Q: The target is a DUF6188 family protein from Gordonia, possibly a single domain of it: MTSITDRSQTISEVVIEPYRIVIRTDLDWTVVLEVYDAVRSGEGAVIPPDEVPSTLESLTGRSVDRMTVDHPGTLSLTLDDRSRIDIGSDPTGRYEAWSVVAPDGIRAVSMPDGEVAFWDPPPAPQ

The starting binder is a nanobody, numbered sequentially along its chain: QVQLVESGGGVVQTGDSLMLSCTVSGHTSDNYIGGWFRQTPRKQREFVAAILWSGGWLIYGNSVKGRFTVSRDNAKNMVYLRMNSLKPEDTAVYFCAVQTPLTGTVYREENYDYWGQGTQVTVSS

This is the structural model for those sequences.
């Protein structure tokens, strides 16, 4: 388990687009879902892909207390009531499934091979 | 807003090297991803490589990993694709693309907001 952030932040907006779902927070973080065939509740129940957009929209106004990555390539959003949404990698291996972007840059990306690429804030440019 | 112009394409032999260039104009931020895609007449665009403009990381498509290198020149507003050990299968129109604002997701062509017109690379047997 790798922590992306432990800063609590409020989901300010969930935008449904033809090819992705974009979650924005009050701290200007962005979580993008491009493949959501492997989304689960923290209880392990699979959320059907056609229900993922409405499920995520219902989280608007809720606080996310933690964002973590578990193996293999699963992003976990832990909410203020300790419930969890788990977003898995692309089962077809073709695309990134999710990304997390902070105001200062990219933090994590689910790679098509099931790995997660992590970035710390870059050092000052030379 | 952002304009992209590719150059450097041509006809080469199997095993040759070639470098493509992409001039990025109208962009003023360190917050973009420059990408390369390629397309053959009967197929969808295939992701080739991407680079974060502010520096630090590179991503390659599996079919080109180890043979191609993406790089940038901040002073010239250029993104490059160096292609080594070229094969007939690399024959394609190569496109430069830019993602802004960033999502960090590079493999889908839909994630790129601006595209060049393409440059032909032909690798003969």
């Amino acid at each position: 388990m790798t922590s992306i952030t432990d800063r609590s932040q409020t989901i300010s907006e969930v935008v449904i687009e033809p090819y992705r779902i974009v979650i924005r927070t009050d701290l200007d973080w962005t979580v993008v879902l491009e493949v959501y065939d492997a989304v689960r509740s923290g209880e392990g129940a699979v959320i059907p892909p056609d229900e993922v957009p409405s499920t995520l929209e219902s989280l608007t106004g809720r606080s996310v207390d933690r964002m973590t990555v578990d193996h293999p390539g699963t992003l976990s959003l832990t909410l203020d009531d300790r419930s969890r949404i788990d977003i898995g990698s692309d089962p077809t291996g073709r695309y990134e499934a999710w990304s997390v972007v902070a105001p200062d840059g990219i933090r994590a990306v689910s790679m098509p091979d099931g790995e997660v690429a992590f970035w710390d804030p870059p050092p000052a440019p030379q | 807003q952002v304009q992209l112009v590719e150059s450097g394409g041509g006809v080469v032999q199997t095993g040759d090297s070639l470098m493509l260039s992409c001039t990025v104009s109208g962009h003023t931020s360190d917050n973009y991803i420059g990408g390369w895609f390629r397309q053959t007449p009967r197929k969808q665009r295939e992701f080739v490589a991407a680079i974060l403009w502010s520096g630090g990381w590179l991503i390659y498509g599996n079919s080109v990993k180890g043979r191609f290198t993406v790089s940038r020149d901040n002073a010239k507003n250029m993104v490059y694709l160096r292609m080594n050990s070229l094969k007939p299968e690399d024959t394609a129109v190569y496109f430069c693309a830019v993602q802004t604002p960033l999502t960090g997701t590079v493999y889908r062509e839909e994630n790129y907001d601006y595209w060049g017109q393409g440059t032909q690379v032909t690798v003969s047997s």

How does it sit?

A: Mostly through CDR3. The binder's T103 rests against target V32 and makes a backbone hydrogen bond to S99, in the target's strands. Binder T105, R108 and N111 engage the acidic target loop residue E34, R108 through a salt bridge, while binder V106 and Y107 use their backbones to hydrogen-bond to target E96. From CDR2, W57 leans on target W119. All structures and binding outcomes here are computed predictions, not measurements.

Q: What does T103L do in the binder's CDR3?

A: It is predicted to be advantageous. Leucine keeps the backbone bond to target S99 and the contact with V32, and also reaches target R20, though binder Y107 loses touch with target M111. The longer nonpolar side chain probably covers this strand surface better. T103L enters the working design.

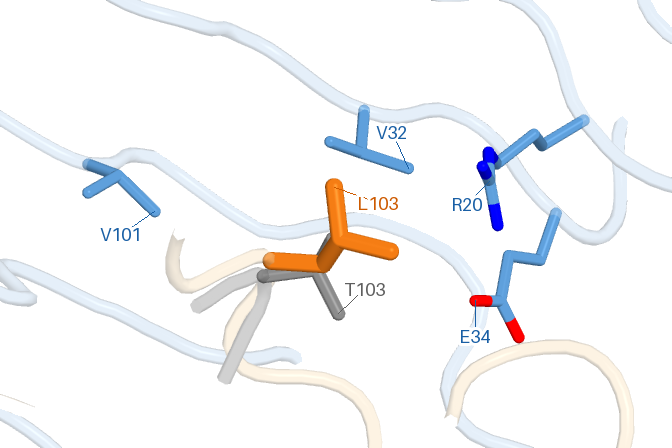
T103L near target R20, V32, E34 and V101, with the old side chain gray, the new one orange and target residues blue. Throughout, dashed lines are the polar contacts of just the one model drawn; the text counts only contacts that most of the models share.

Q: What about T105H, two residues along?

A: This mutation is predicted to be severely damaging. Threonine hydrogen-bonds to target E34 and lies against E34 and E96. With histidine, the candidate has no reliable modelled placement, so its contacts cannot explain the loss. T105 stays.

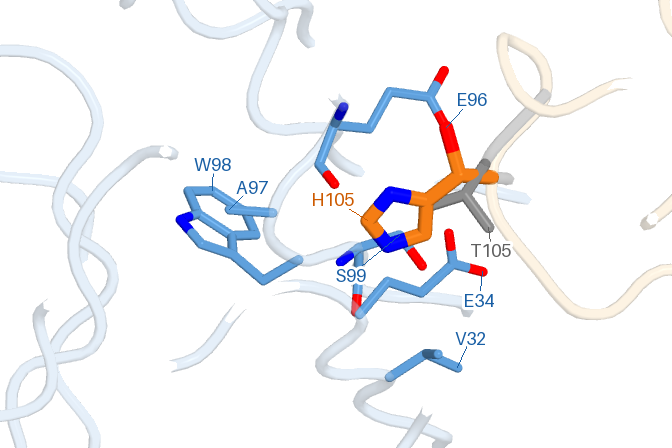
T105H beside target V32, E34, E96 and S99.

Q: And L103P+G104D, both in CDR3?

A: The pair is predicted to be very damaging, and the binder's position becomes uncertain. Proline removes the backbone NH at a residue that bonds to target S99. Aspartate puts charge where glycine only grazes target E96, V101, I106 and V109, an acidic and nonpolar neighborhood. Either could be responsible.

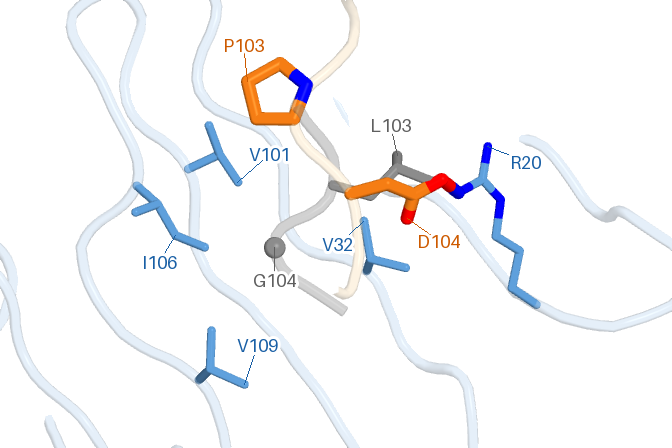
L103P+G104D among target R20, V32, V101, I106 and V109.

Q: How does R108P fare, further along that loop?

A: It is predicted to be highly damaging, with no trustworthy bound arrangement. Arginine forms the salt bridge with target E34 and rests on Y95. Proline cannot supply that charge or reach, and may also distort the loop.

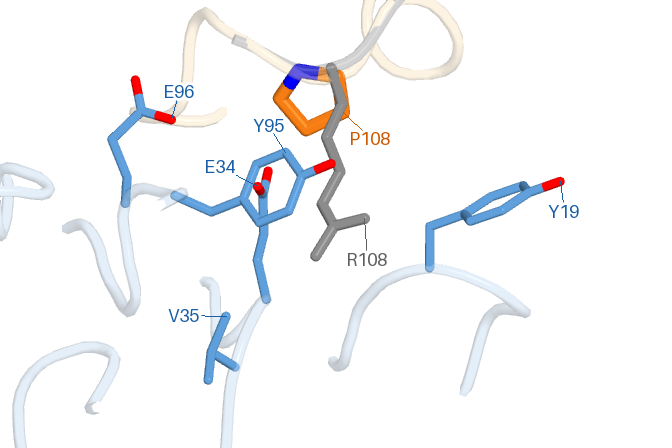
R108P, laid onto the earlier design's pose, near target E34, V35 and Y95.

Q: What happens with L103K?

A: Lysine is predicted to be strongly damaging, and the model cannot settle on a complex. It plausibly suits this site poorly because it brings a positive charge to where leucine meets the positive R20 and nonpolar V32 of the target.

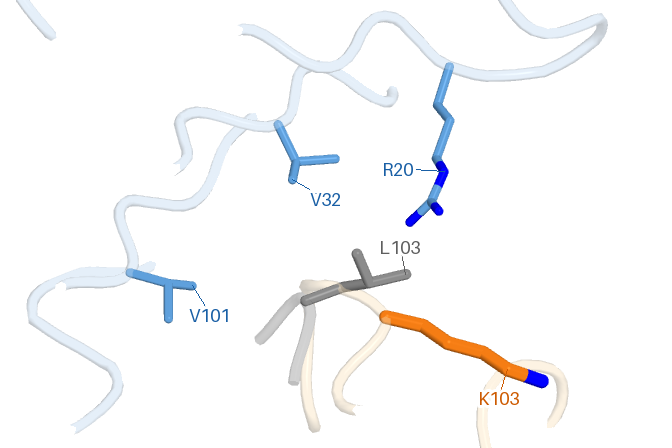
L103K next to target R20, V32 and V101.

Q: And the aromatic alternative, L103F?

A: That too is predicted to be very damaging, again without a dependable placement. Being nonpolar is apparently not enough: the rigid ring may not fit where leucine lies against target R20 and V32. The working design keeps L103.

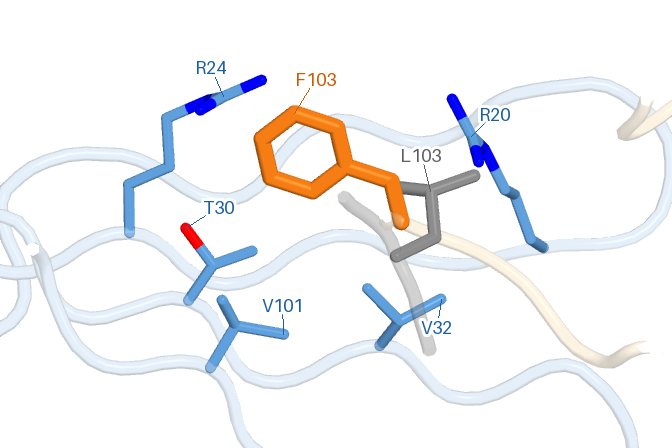
L103F with target R20, R24, T30, V32 and V101.

Q: What comes of V106T in CDR3?

A: It is predicted to be highly advantageous. Valine holds target E96 through a backbone hydrogen bond, and threonine keeps that while adding a side-chain bond to the same residue. Swapping a methyl for a hydroxyl barely changes the shape, so the gain likely comes from giving the glutamate a polar partner. V106T is carried forward.

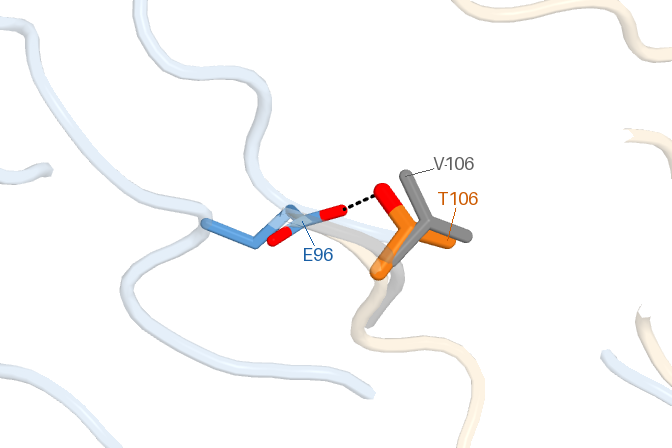
V106T beside target E96.

Q: What of N31L+L102T, in CDR1 and CDR3?

A: Together they are predicted to be severely damaging, leaving the binding geometry unresolved. Binder N31 only brushes target D104, while binder L102 makes nonpolar contact with target I106. A shorter, more polar threonine could weaken that contact, but the two mutations are not separated.

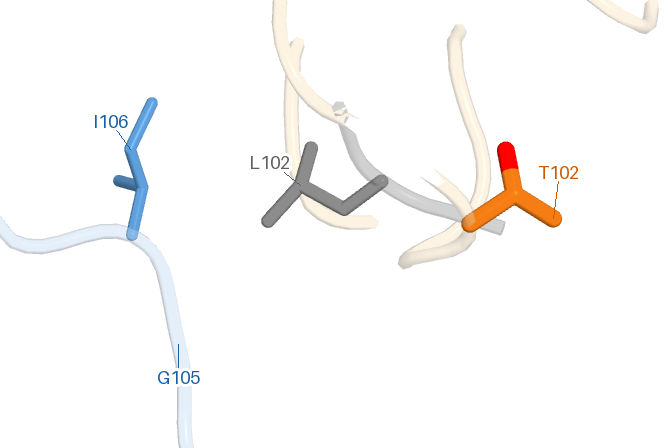
L102T near target G105 and I106.

Q: How about T105H+E110W, both in CDR3?

A: This combination is predicted to be advantageous and joins the working design. Histidine nestles among target V32, E34, E96, W98 and S99, hydrogen-bonding to E34, S99 and the backbone of E96. Tryptophan replaces glutamate against target Y19, offering one aromatic ring system to another. Binder T106 and R108 settle closer to target E96 and E34, respectively. In exchange, binder L103 leaves target V32, binder L52 leaves target I106, and binder Y107 loses its backbone bond to E96.

The earlier T105H candidate lacked both T106 and W110, so histidine's value seems to depend on its surroundings, and neither new mutation can take the credit alone.

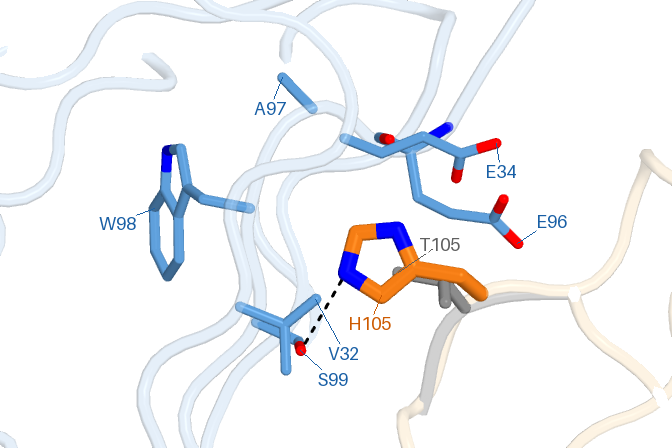
T105H among target V32, E34, E96, W98 and S99.

Q: What does G104Y do next to that histidine?

A: It is predicted to be strongly damaging. Tyrosine presses on target I106 and V109, which glycine hardly reaches, and binder R108 gains a bond to the backbone of target E34. However, binder L52, W57 and L102 lose their respective contacts with target W119, V109 and I106. The ring seems to crowd out its neighbors, so G104 stays.

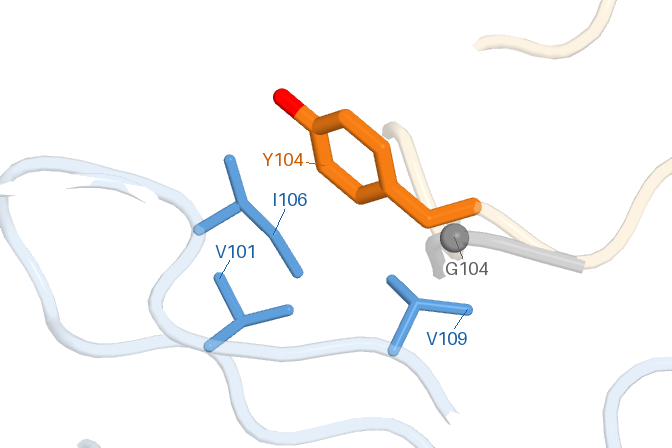
G104Y beside target V101, I106 and V109.

Q: And W110A+N111Y, toward the end of CDR3?

A: A heavily damaging effect is predicted. Alanine gives up tryptophan's contact with target Y19, although its backbone bonds to target R20. Tyrosine lies against target R20 and E34, which asparagine now only skims, and hydrogen-bonds to E34, while binder H105 stops nestling against that glutamate. The new contacts apparently do not repay the losses, and the blame cannot be divided.

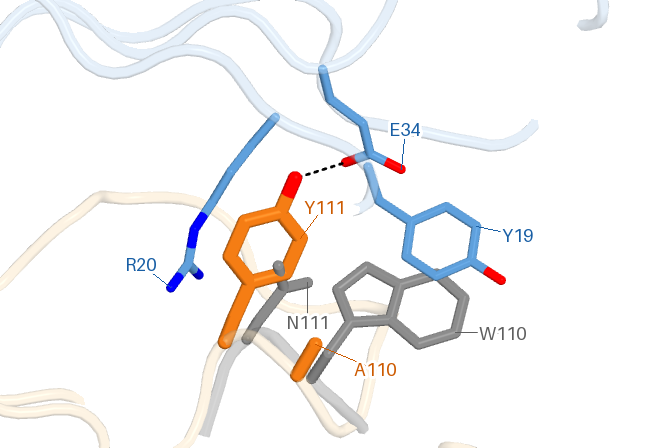
W110A+N111Y near target Y19, R20 and E34.

Q: What about N31S+L103K, spanning CDR1 and CDR3?

A: The pair is predicted to be very damaging and yields no credible placement. Binder N31 is marginal beside target D104, and L103 now mainly supplies its backbone bond to target S99. Lysine is the likelier cause, given its earlier result alone, though serine may contribute.

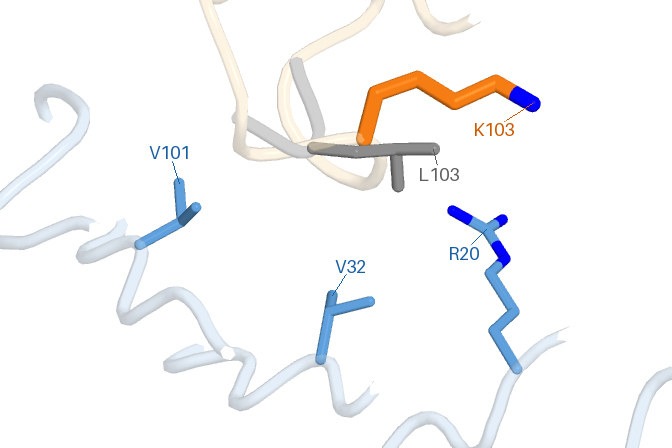
L103K alongside target R20, V32 and V101.

Q: How does L52I fare in CDR2?

A: It is predicted to be severely damaging. Isoleucine touches target W119 just as leucine does. Binder W57 trades target V109 for A117, and binder R108 gains a bond to the backbone of target E34. Branching nearer the backbone may nudge W57, but these shifts do not really explain so large a loss.

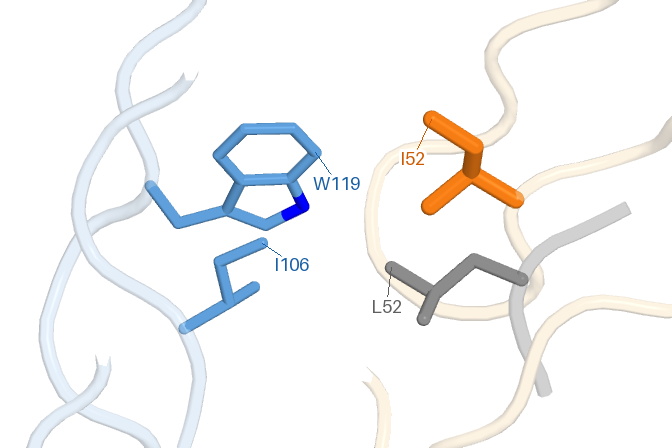
L52I near target I106 and W119.

Q: What happens with R108I in CDR3?

A: Isoleucine is predicted to be highly damaging, and the complex cannot be modelled with confidence. Arginine lies along target E34 and Y95 and forms the salt bridge with E34. Isoleucine and proline both lack its length and charge, suggesting that those properties matter here.

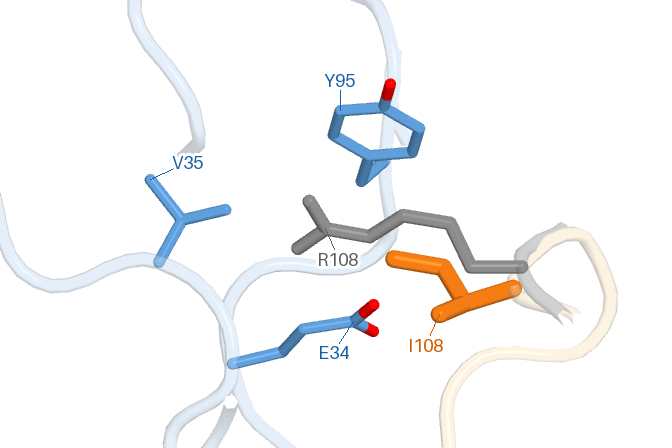
R108I, laid onto the earlier design's pose, near target E34, V35 and Y95.

Q: And W57F, in CDR2?

A: It is predicted to be damaging, though less so than L52I. Tryptophan spans target V109, M111 and W119, whereas phenylalanine keeps only M111 and W119. Binder I59 picks up target M111, but binder T106 fits less closely against target E96. The smaller ring probably covers too little of this nonpolar patch, and W57 stays.

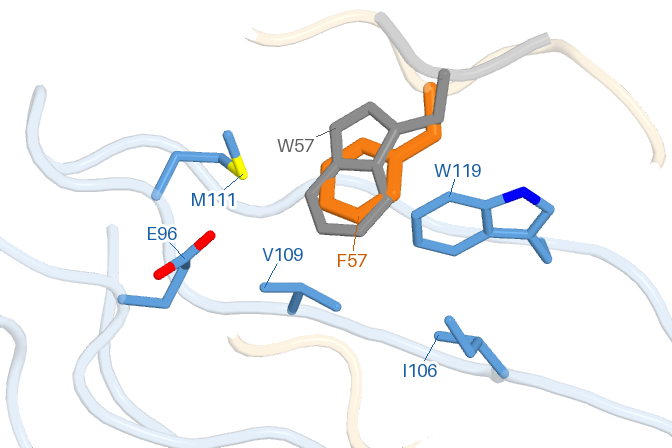
W57F with target V109, M111 and W119.

Q: What does Y107M do in CDR3?

A: It is predicted to be tolerated, with essentially no change. Methionine lies against target Y95, E96 and P112 just as tyrosine does, so nonpolar bulk seems sufficient without the ring or hydroxyl. The working design retains Y107.

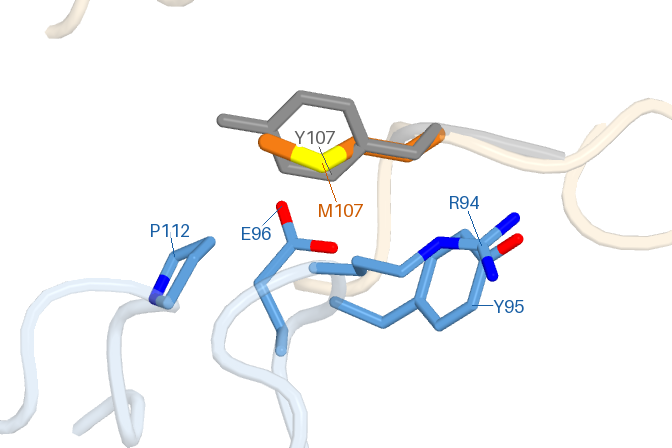
Y107M near target R94, Y95, E96 and P112.

Q: Which design comes out best overall?

A: The one with T103L+T105H+V106T+E110W, which has a confidently modelled interface and is predicted to bind far better than the start.

Its sequence is: QVQLVESGGGVVQTGDSLMLSCTVSGHTSDNYIGGWFRQTPRKQREFVAAILWSGGWLIYGNSVKGRFTVSRDNAKNMVYLRMNSLKPEDTAVYFCAVQTPLLGHTYREWNYDYWGQGTQVTVSS

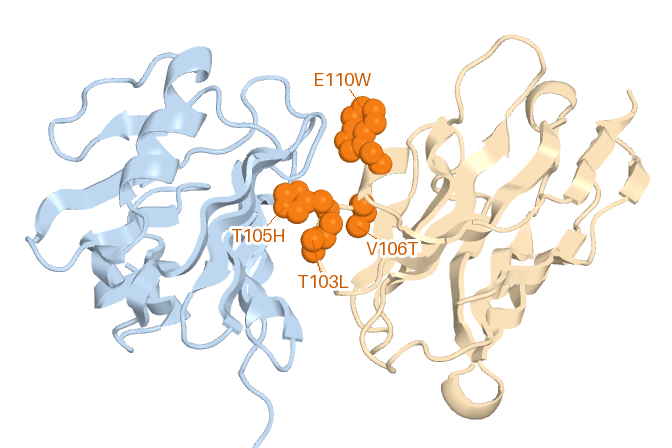
The whole final complex, with the target pale blue, the binder pale orange and side chains that differ from the start as orange spheres.

Q: What does this target want from a binder?

A: The predictions favor a CDR3 that offers polar partners to the target's E34 and E96. That means arginine at binder position 108 for the salt bridge, threonine at 106 for hydrogen bonding, and histidine at 105, which is favored only in the company of T106 and W110.

Around that core, they favor well-fitted nonpolar contacts: binder W57 and L52 on the patch around target W119, binder L102 on target I106, and binder W110 on target Y19, though the last two are never varied alone. Binder position 103 prefers leucine, with its backbone bonded to target S99, while 107 accepts tyrosine or methionine.

They argue against lysine or phenylalanine at binder position 103, bulk in place of G104, proline or isoleucine at 108, isoleucine at 52 and a smaller ring at 57. Extra contacts appear to be of little use when they displace those already holding the interface.